Engineer: The binder covers a helical face of the hemerythrin-like domain-containing protein from Desulfurella, where nonpolar side chains and glycines lie among lysines.

The target sequence is MSKLIDDLLKEHKKLFSLLDELHNIDKEGAREKLFESKNLFLMHLDKEDRFLYSKFDEAKSKGVNVEENVLKFKEEMEEISKDVVNFFDTYKKGITDKIQFARDFGKIYGMLKIRMIKEETQLYPVYEKHFG

The starting minibinder is NGMTYEELVREFEAASRRADETERLLRPLDYGEDPEELRRLEKALITAYVRKYYFLQLIQEKEAQ

Here is the predicted structure of the unmutated complex.
């Protein structure tokens, strides 16, 4: 397993650890954890763009066959990231409606879980096969 | 909400079990394999997490009373 994929897998685990901690702390204290989670998420996406998707782009520009599912992963992540950033920004100044926060959190948690599962089971193995 | 504490816990635990099972079913499916089932499981997983954290919040509110 390449260092890049090992790092990305560790970042998945850390992100969900932060999110799991979020529901266990006082809602007044949640702002710092929300900021930390947002920062990790954005840094994770940037690492994927710079080091993972760039490899597929480079190979494609040289005429190497790139699997079509890679483009779907990139497009889906862009759409999901808008929703995730909006969630963090919605609550960055505090949580006043705890029930609405719980609904929004559950939605984002599920969306991230689906994406992270598909990255781990499909995207990352494709990267290792071609570049690992 | 008019639910008892025990009813809230039961719903939270059911949603948690549903999320775990749905994740297990989703993990081996590829994008190109059975796309209708994939979409069904993705929707089910999001629904399960929304329910899980909704009922968890209601439990916490009852505990704070």

How do they meet?

Analyst: All structures and outcomes here are computed, not measured by experiment. The binder's second helix lies along the target from Lys98 to Ile114. Its first helix reaches target Ile117 and Glu120, and the connecting loop sits by target Phe73 and Gln122.

Engineer: What does the binder mutation Glu7→Gln do?

Analyst: Predicted affinity is about the same. Neither side chain makes steady contact with the target from this spot in the first helix, which probably explains why the charge matters little. The starting sequence remains the working design.

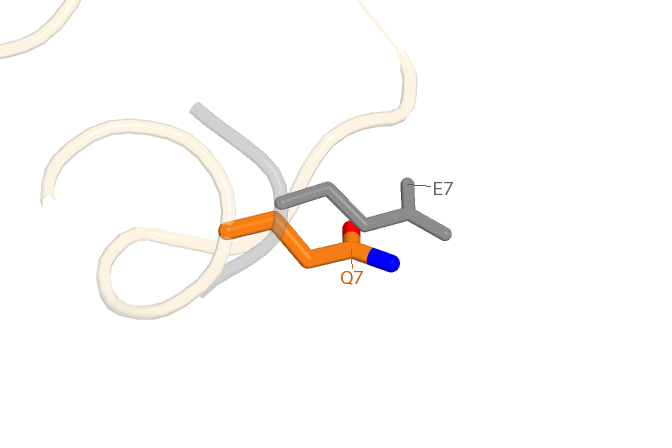
Glu7→Gln, with no target residue close enough to draw; close-ups show the old side chain in gray, the new in orange and target residues in blue. Each close-up shows one of several predicted models, with close polar atoms joined by dashes; a bond that most other predictions lack is treated as absent in the text.

Engineer: And Arg27→Glu, further along that helix?

Analyst: It is predicted to bind more weakly. Arginine rests against target Ile117 and forms a salt bridge with Glu120. Glutamate holds no steady contact, and the binder sits differently. Repulsion from target Glu120 is a plausible cause. Arg27 stays.

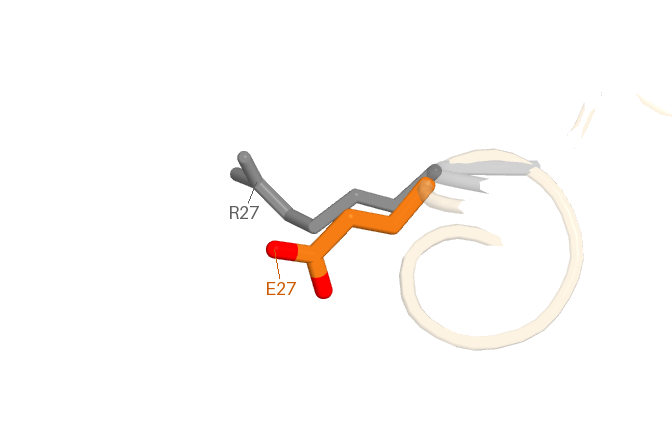
Arg27→Glu, with the old binder overlaid on the new pose and no target residue close enough to draw.

Engineer: What about Tyr31→Phe in the loop?

Analyst: Predicted affinity increases. Tyrosine touches target Phe73 and Glu76, hydrogen-bonds to Glu76, and makes a backbone hydrogen bond to Gln122. Phenylalanine gives up those bonds and lies against target Lys118 and Gln122. Without the hydroxyl, the ring may settle more comfortably. Phe31 joins the working design.

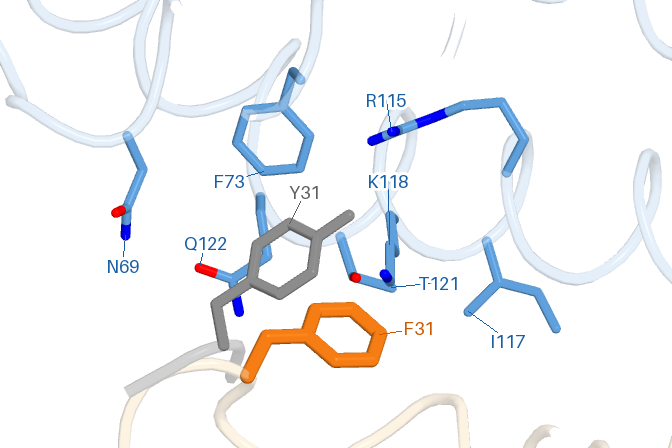
Tyr31→Phe among target residues including Phe73, Lys118 and Gln122.

Engineer: How does Glu42→Val fare in the second helix?

Analyst: It is expected to be a much weaker binder. In the working design, glutamate leans on target Ile114 and pairs with Lys118. With valine the binder changes pose, and position 42 ends up at target Lys98, across the site. The lost charge may have helped align the helix. Glu42 is retained.

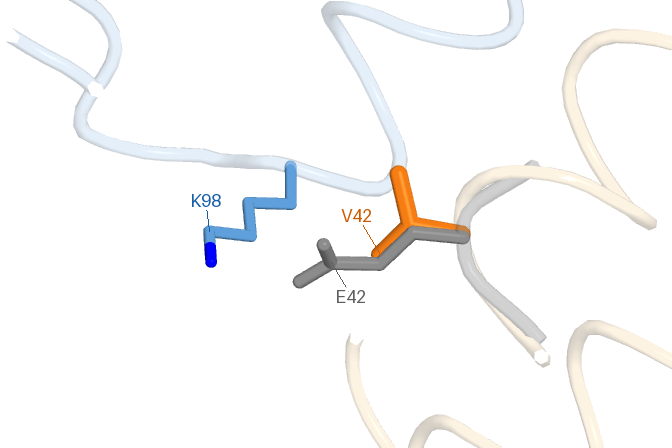
Glu42→Val beside target Lys98, with the old binder overlaid on the new pose.

Engineer: What happens with Asp30→Glu?

Analyst: This one is predicted to bind worse. Both versions of this loop residue only graze target Gln122, so the contacts don't explain the difference. The working design keeps Asp30.

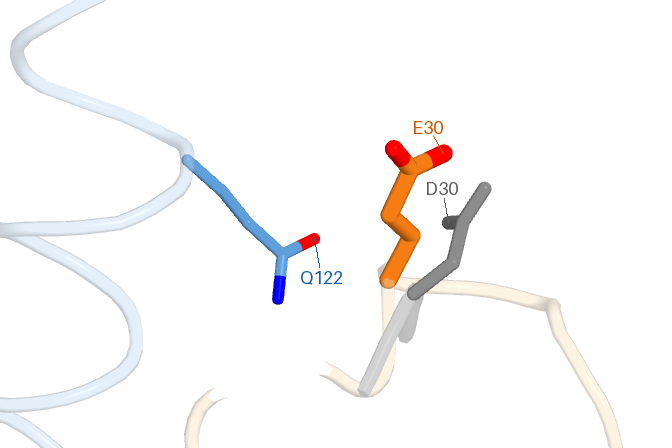
Asp30→Glu near target Gln122.

Engineer: What does the Glu42→Tyr trial give?

Analyst: Predicted affinity decreases sharply. The contact with target Ile114 and the salt bridge to Lys118 disappear, and tyrosine meets Lys98 in an altered pose. A large ring apparently substitutes for the acid no better than small valine does, and it is not kept.

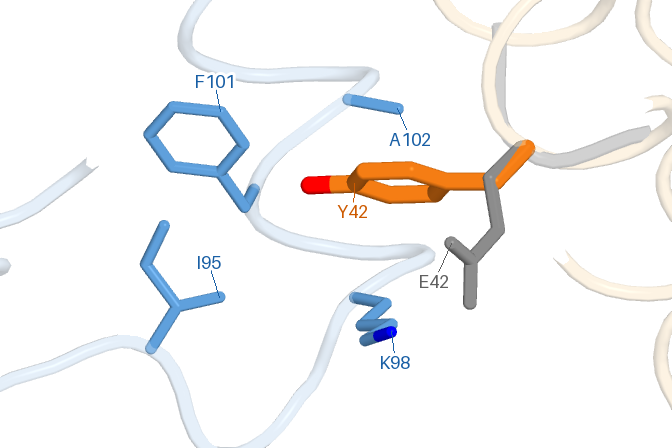
Glu42→Tyr near target Ile95, Lys98, Phe101 and Ala102, with the old binder overlaid on the new pose.

Engineer: And Phe31→Glu?

Analyst: The design is predicted to bind far more weakly. The ring lay against target Lys118 and Gln122, whereas glutamate finds no lasting partner and the binder shifts. Despite the nearby lysine, this spot seems to favor a nonpolar surface over a charge. Phe31 stays.

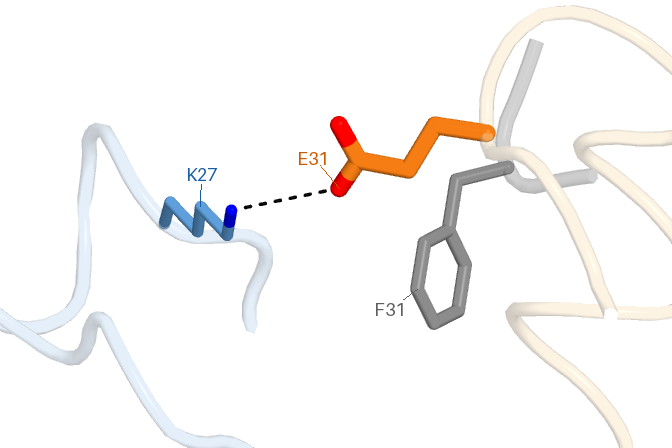
Phe31→Glu near target Lys27, with the old binder overlaid on the new pose.

Engineer: How about Glu42→Leu?

Analyst: It is predicted to bind much worse. Leucine could in principle suit target Ile114, but it cannot replace glutamate's charge pairing with Lys118. The binder again repositions, bringing this residue to target Lys98. The working design is unchanged.

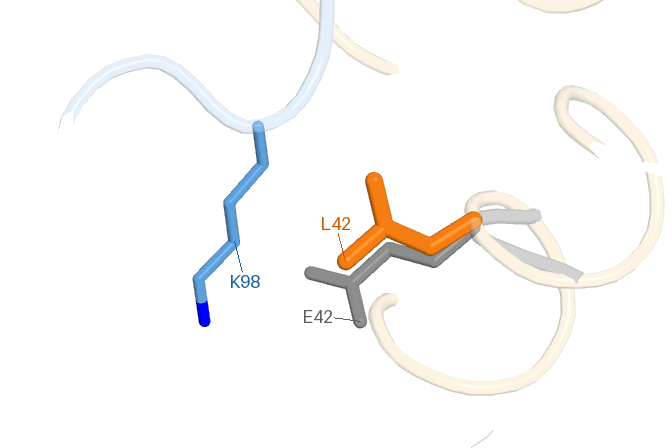
Glu42→Leu beside target Lys98, with the old binder overlaid on the new pose.

Engineer: What does Leu29→Gln do in the loop?

Analyst: Predicted affinity decreases greatly. Leucine only brushes target Gln122 in the working design, while glutamine has no steady contact and the pose changes. So small a lost contact hardly explains the result, though leucine might help shape the loop. Leu29 remains.

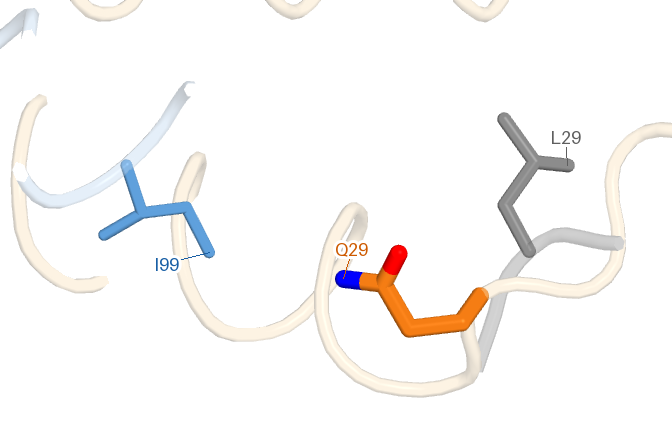
Leu29→Gln near target Ile99, with the old binder overlaid on the new pose.

Engineer: And Glu42→Asp?

Analyst: This design is predicted to bind more tightly. Aspartate still touches target Ile114, though the salt bridge to Lys118 is gone. Elsewhere, binder Phe31 gains contact with target Phe73. That particular salt bridge therefore looks dispensable. A shorter acid may fit better while still complementing the positive charge of target Arg115 and Lys118. Asp42 is carried forward with Phe31.

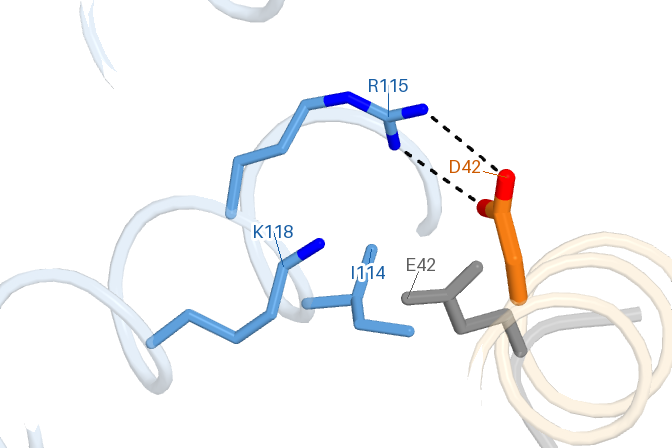
Glu42→Asp beside target Ile114, Arg115 and Lys118.

Engineer: With Asp42 in place, what does Phe31→Tyr do?

Analyst: It is expected to be a far weaker binder. Phenylalanine touches target Asn69, Phe73 and Gln122. Tyrosine keeps these, adds Lys72, Glu76 and Lys118, and restores the hydrogen bond to Glu76 and the backbone bond to Gln122. The contacts alone would suggest the opposite outcome. Partly burying the hydroxyl may cost more than it repays, which would also fit the earlier comparison of these rings. Phe31 is retained.

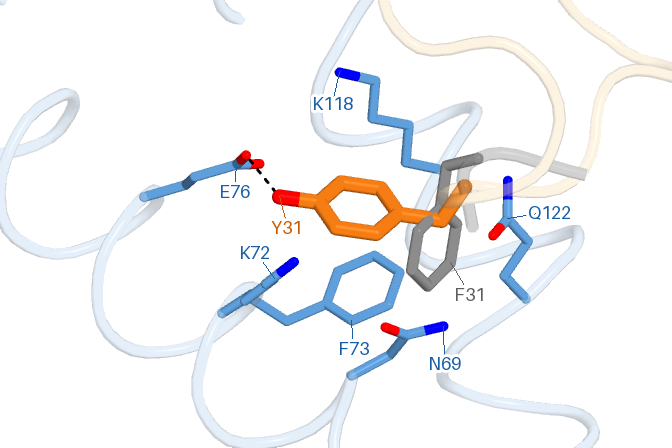
Phe31→Tyr among target Asn69, Lys72, Phe73, Glu76, Lys118 and Gln122.

Engineer: What about Asp42→Gln?

Analyst: It is predicted to bind much more weakly. Position 42 leaves target Ile114 as the binder adopts another pose, with glutamine touching Lys98 and hydrogen-bonding to its backbone. Glutamine is shaped like glutamate but neutral, which strengthens the inference that negative charge is what counts here. Asp42 stays.

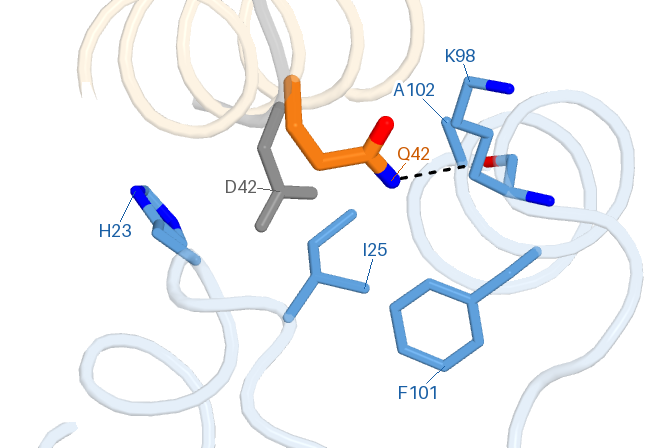
Asp42→Gln near target residues including His23, Lys98 and Phe101, with the old binder overlaid on the new pose.

Engineer: How does Leu45→Phe fare, a turn along that helix?

Analyst: Predicted affinity decreases. Leucine sits against target Lys113 and Ile114, and phenylalanine also reaches Gly110. But binder Glu23 loses target Lys113, binder Arg27 loses its salt bridge to target Glu120, and binder Val50 loses target Gly106. The larger ring probably wedges the surfaces apart. The working design keeps Leu45.

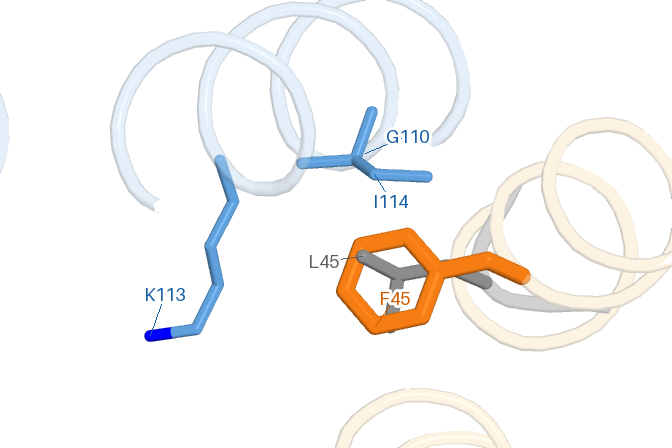
Leu45→Phe against target Gly110, Lys113 and Ile114.

Engineer: And Asp30→Thr?

Analyst: It is predicted to bind about equally well. Threonine, like aspartate, makes only glancing contact with target Gln122. The charge seems unnecessary, and given the glutamate result, a short side chain may matter more. Asp30 remains.

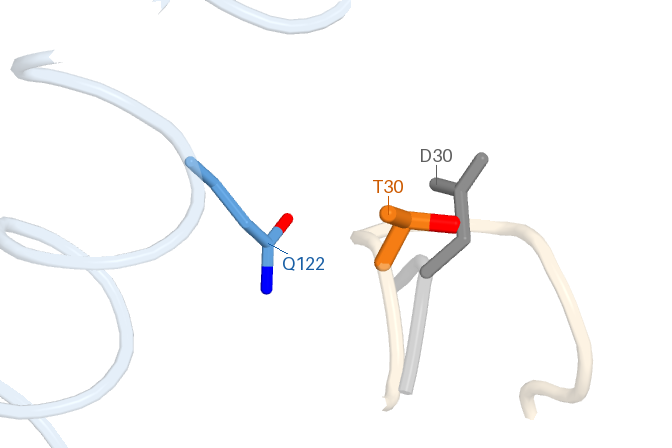
Asp30→Thr near target Gln122.

Engineer: What comes of Leu29→His?

Analyst: Predicted affinity is essentially unchanged. In the current working design, Leu29 makes a backbone hydrogen bond to target Gln122, which histidine merely skims. Neither that bond nor a nonpolar side chain appears essential. The contacts don't reveal why histidine is tolerated when glutamine, tried before Asp42 was adopted, is not. Leu29 stays.

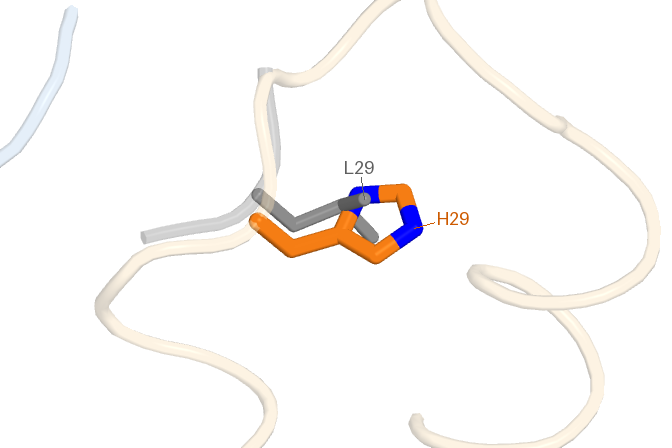
Leu29→His, with no target residue close enough to draw.

Engineer: And Arg27→Ile?

Analyst: It is expected to be a comparable binder. Arginine lies against target Ile117 and Thr121 and pairs with Glu120. Isoleucine loses the salt bridge and only lightly touches Ile117 and Thr121. This suggests the trouble with glutamate here comes from adding a negative charge more than from losing the bridge. Arg27 is kept.

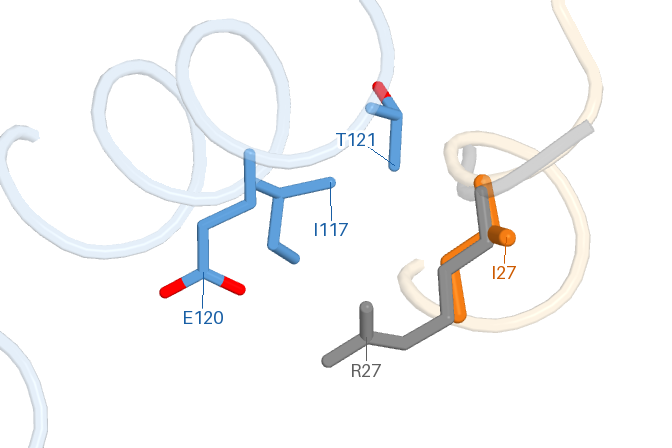
Arg27→Ile near target Ile117, Glu120 and Thr121.

Engineer: Which design comes out best overall?

Analyst: The one with Tyr31→Phe + Glu42→Asp, which is predicted to bind far more tightly than the start, with a confidently modelled interface.

Its sequence is NGMTYEELVREFEAASRRADETERLLRPLDFGEDPEELRRLDKALITAYVRKYYFLQLIQEKEAQ

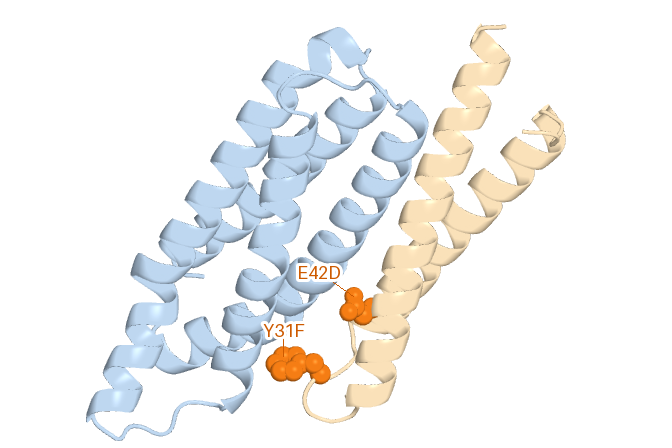
The final complex, with the target in pale blue, the binder in pale orange and the side chains that differ from the start as orange spheres.

Engineer: So what does this target want from a binder?

Analyst: The modelled interface rests largely on the binder's second helix. Its Ile46, Tyr49, Val50 and Tyr53 cover the patch around target Gly106 and Gly110, where the lack of side chains lets a helix come close. Binder Tyr54, Gln57 and Leu58 meet target Ile99, and binder Glu23 and Leu26, in the first helix, meet target Ile117. None of these positions is varied, so their best side chains are unknown.

Among those tested, the predictions favor an acid at binder position 42, preferably aspartate, beside target Ile114 and the basic residues near it. They favor phenylalanine at binder position 31, by target Phe73 and Gln122, and leucine over a bulkier ring at 45. The binder tolerates arginine or isoleucine at 27, leucine or histidine at 29, and aspartate or threonine at 30.

They disfavor neutral side chains at 42, glutamate at 27, 30 or 31, glutamine at 29, and tyrosine at 31, even with its extra hydrogen bonds. On this surface, added contacts do not reliably raise predicted affinity.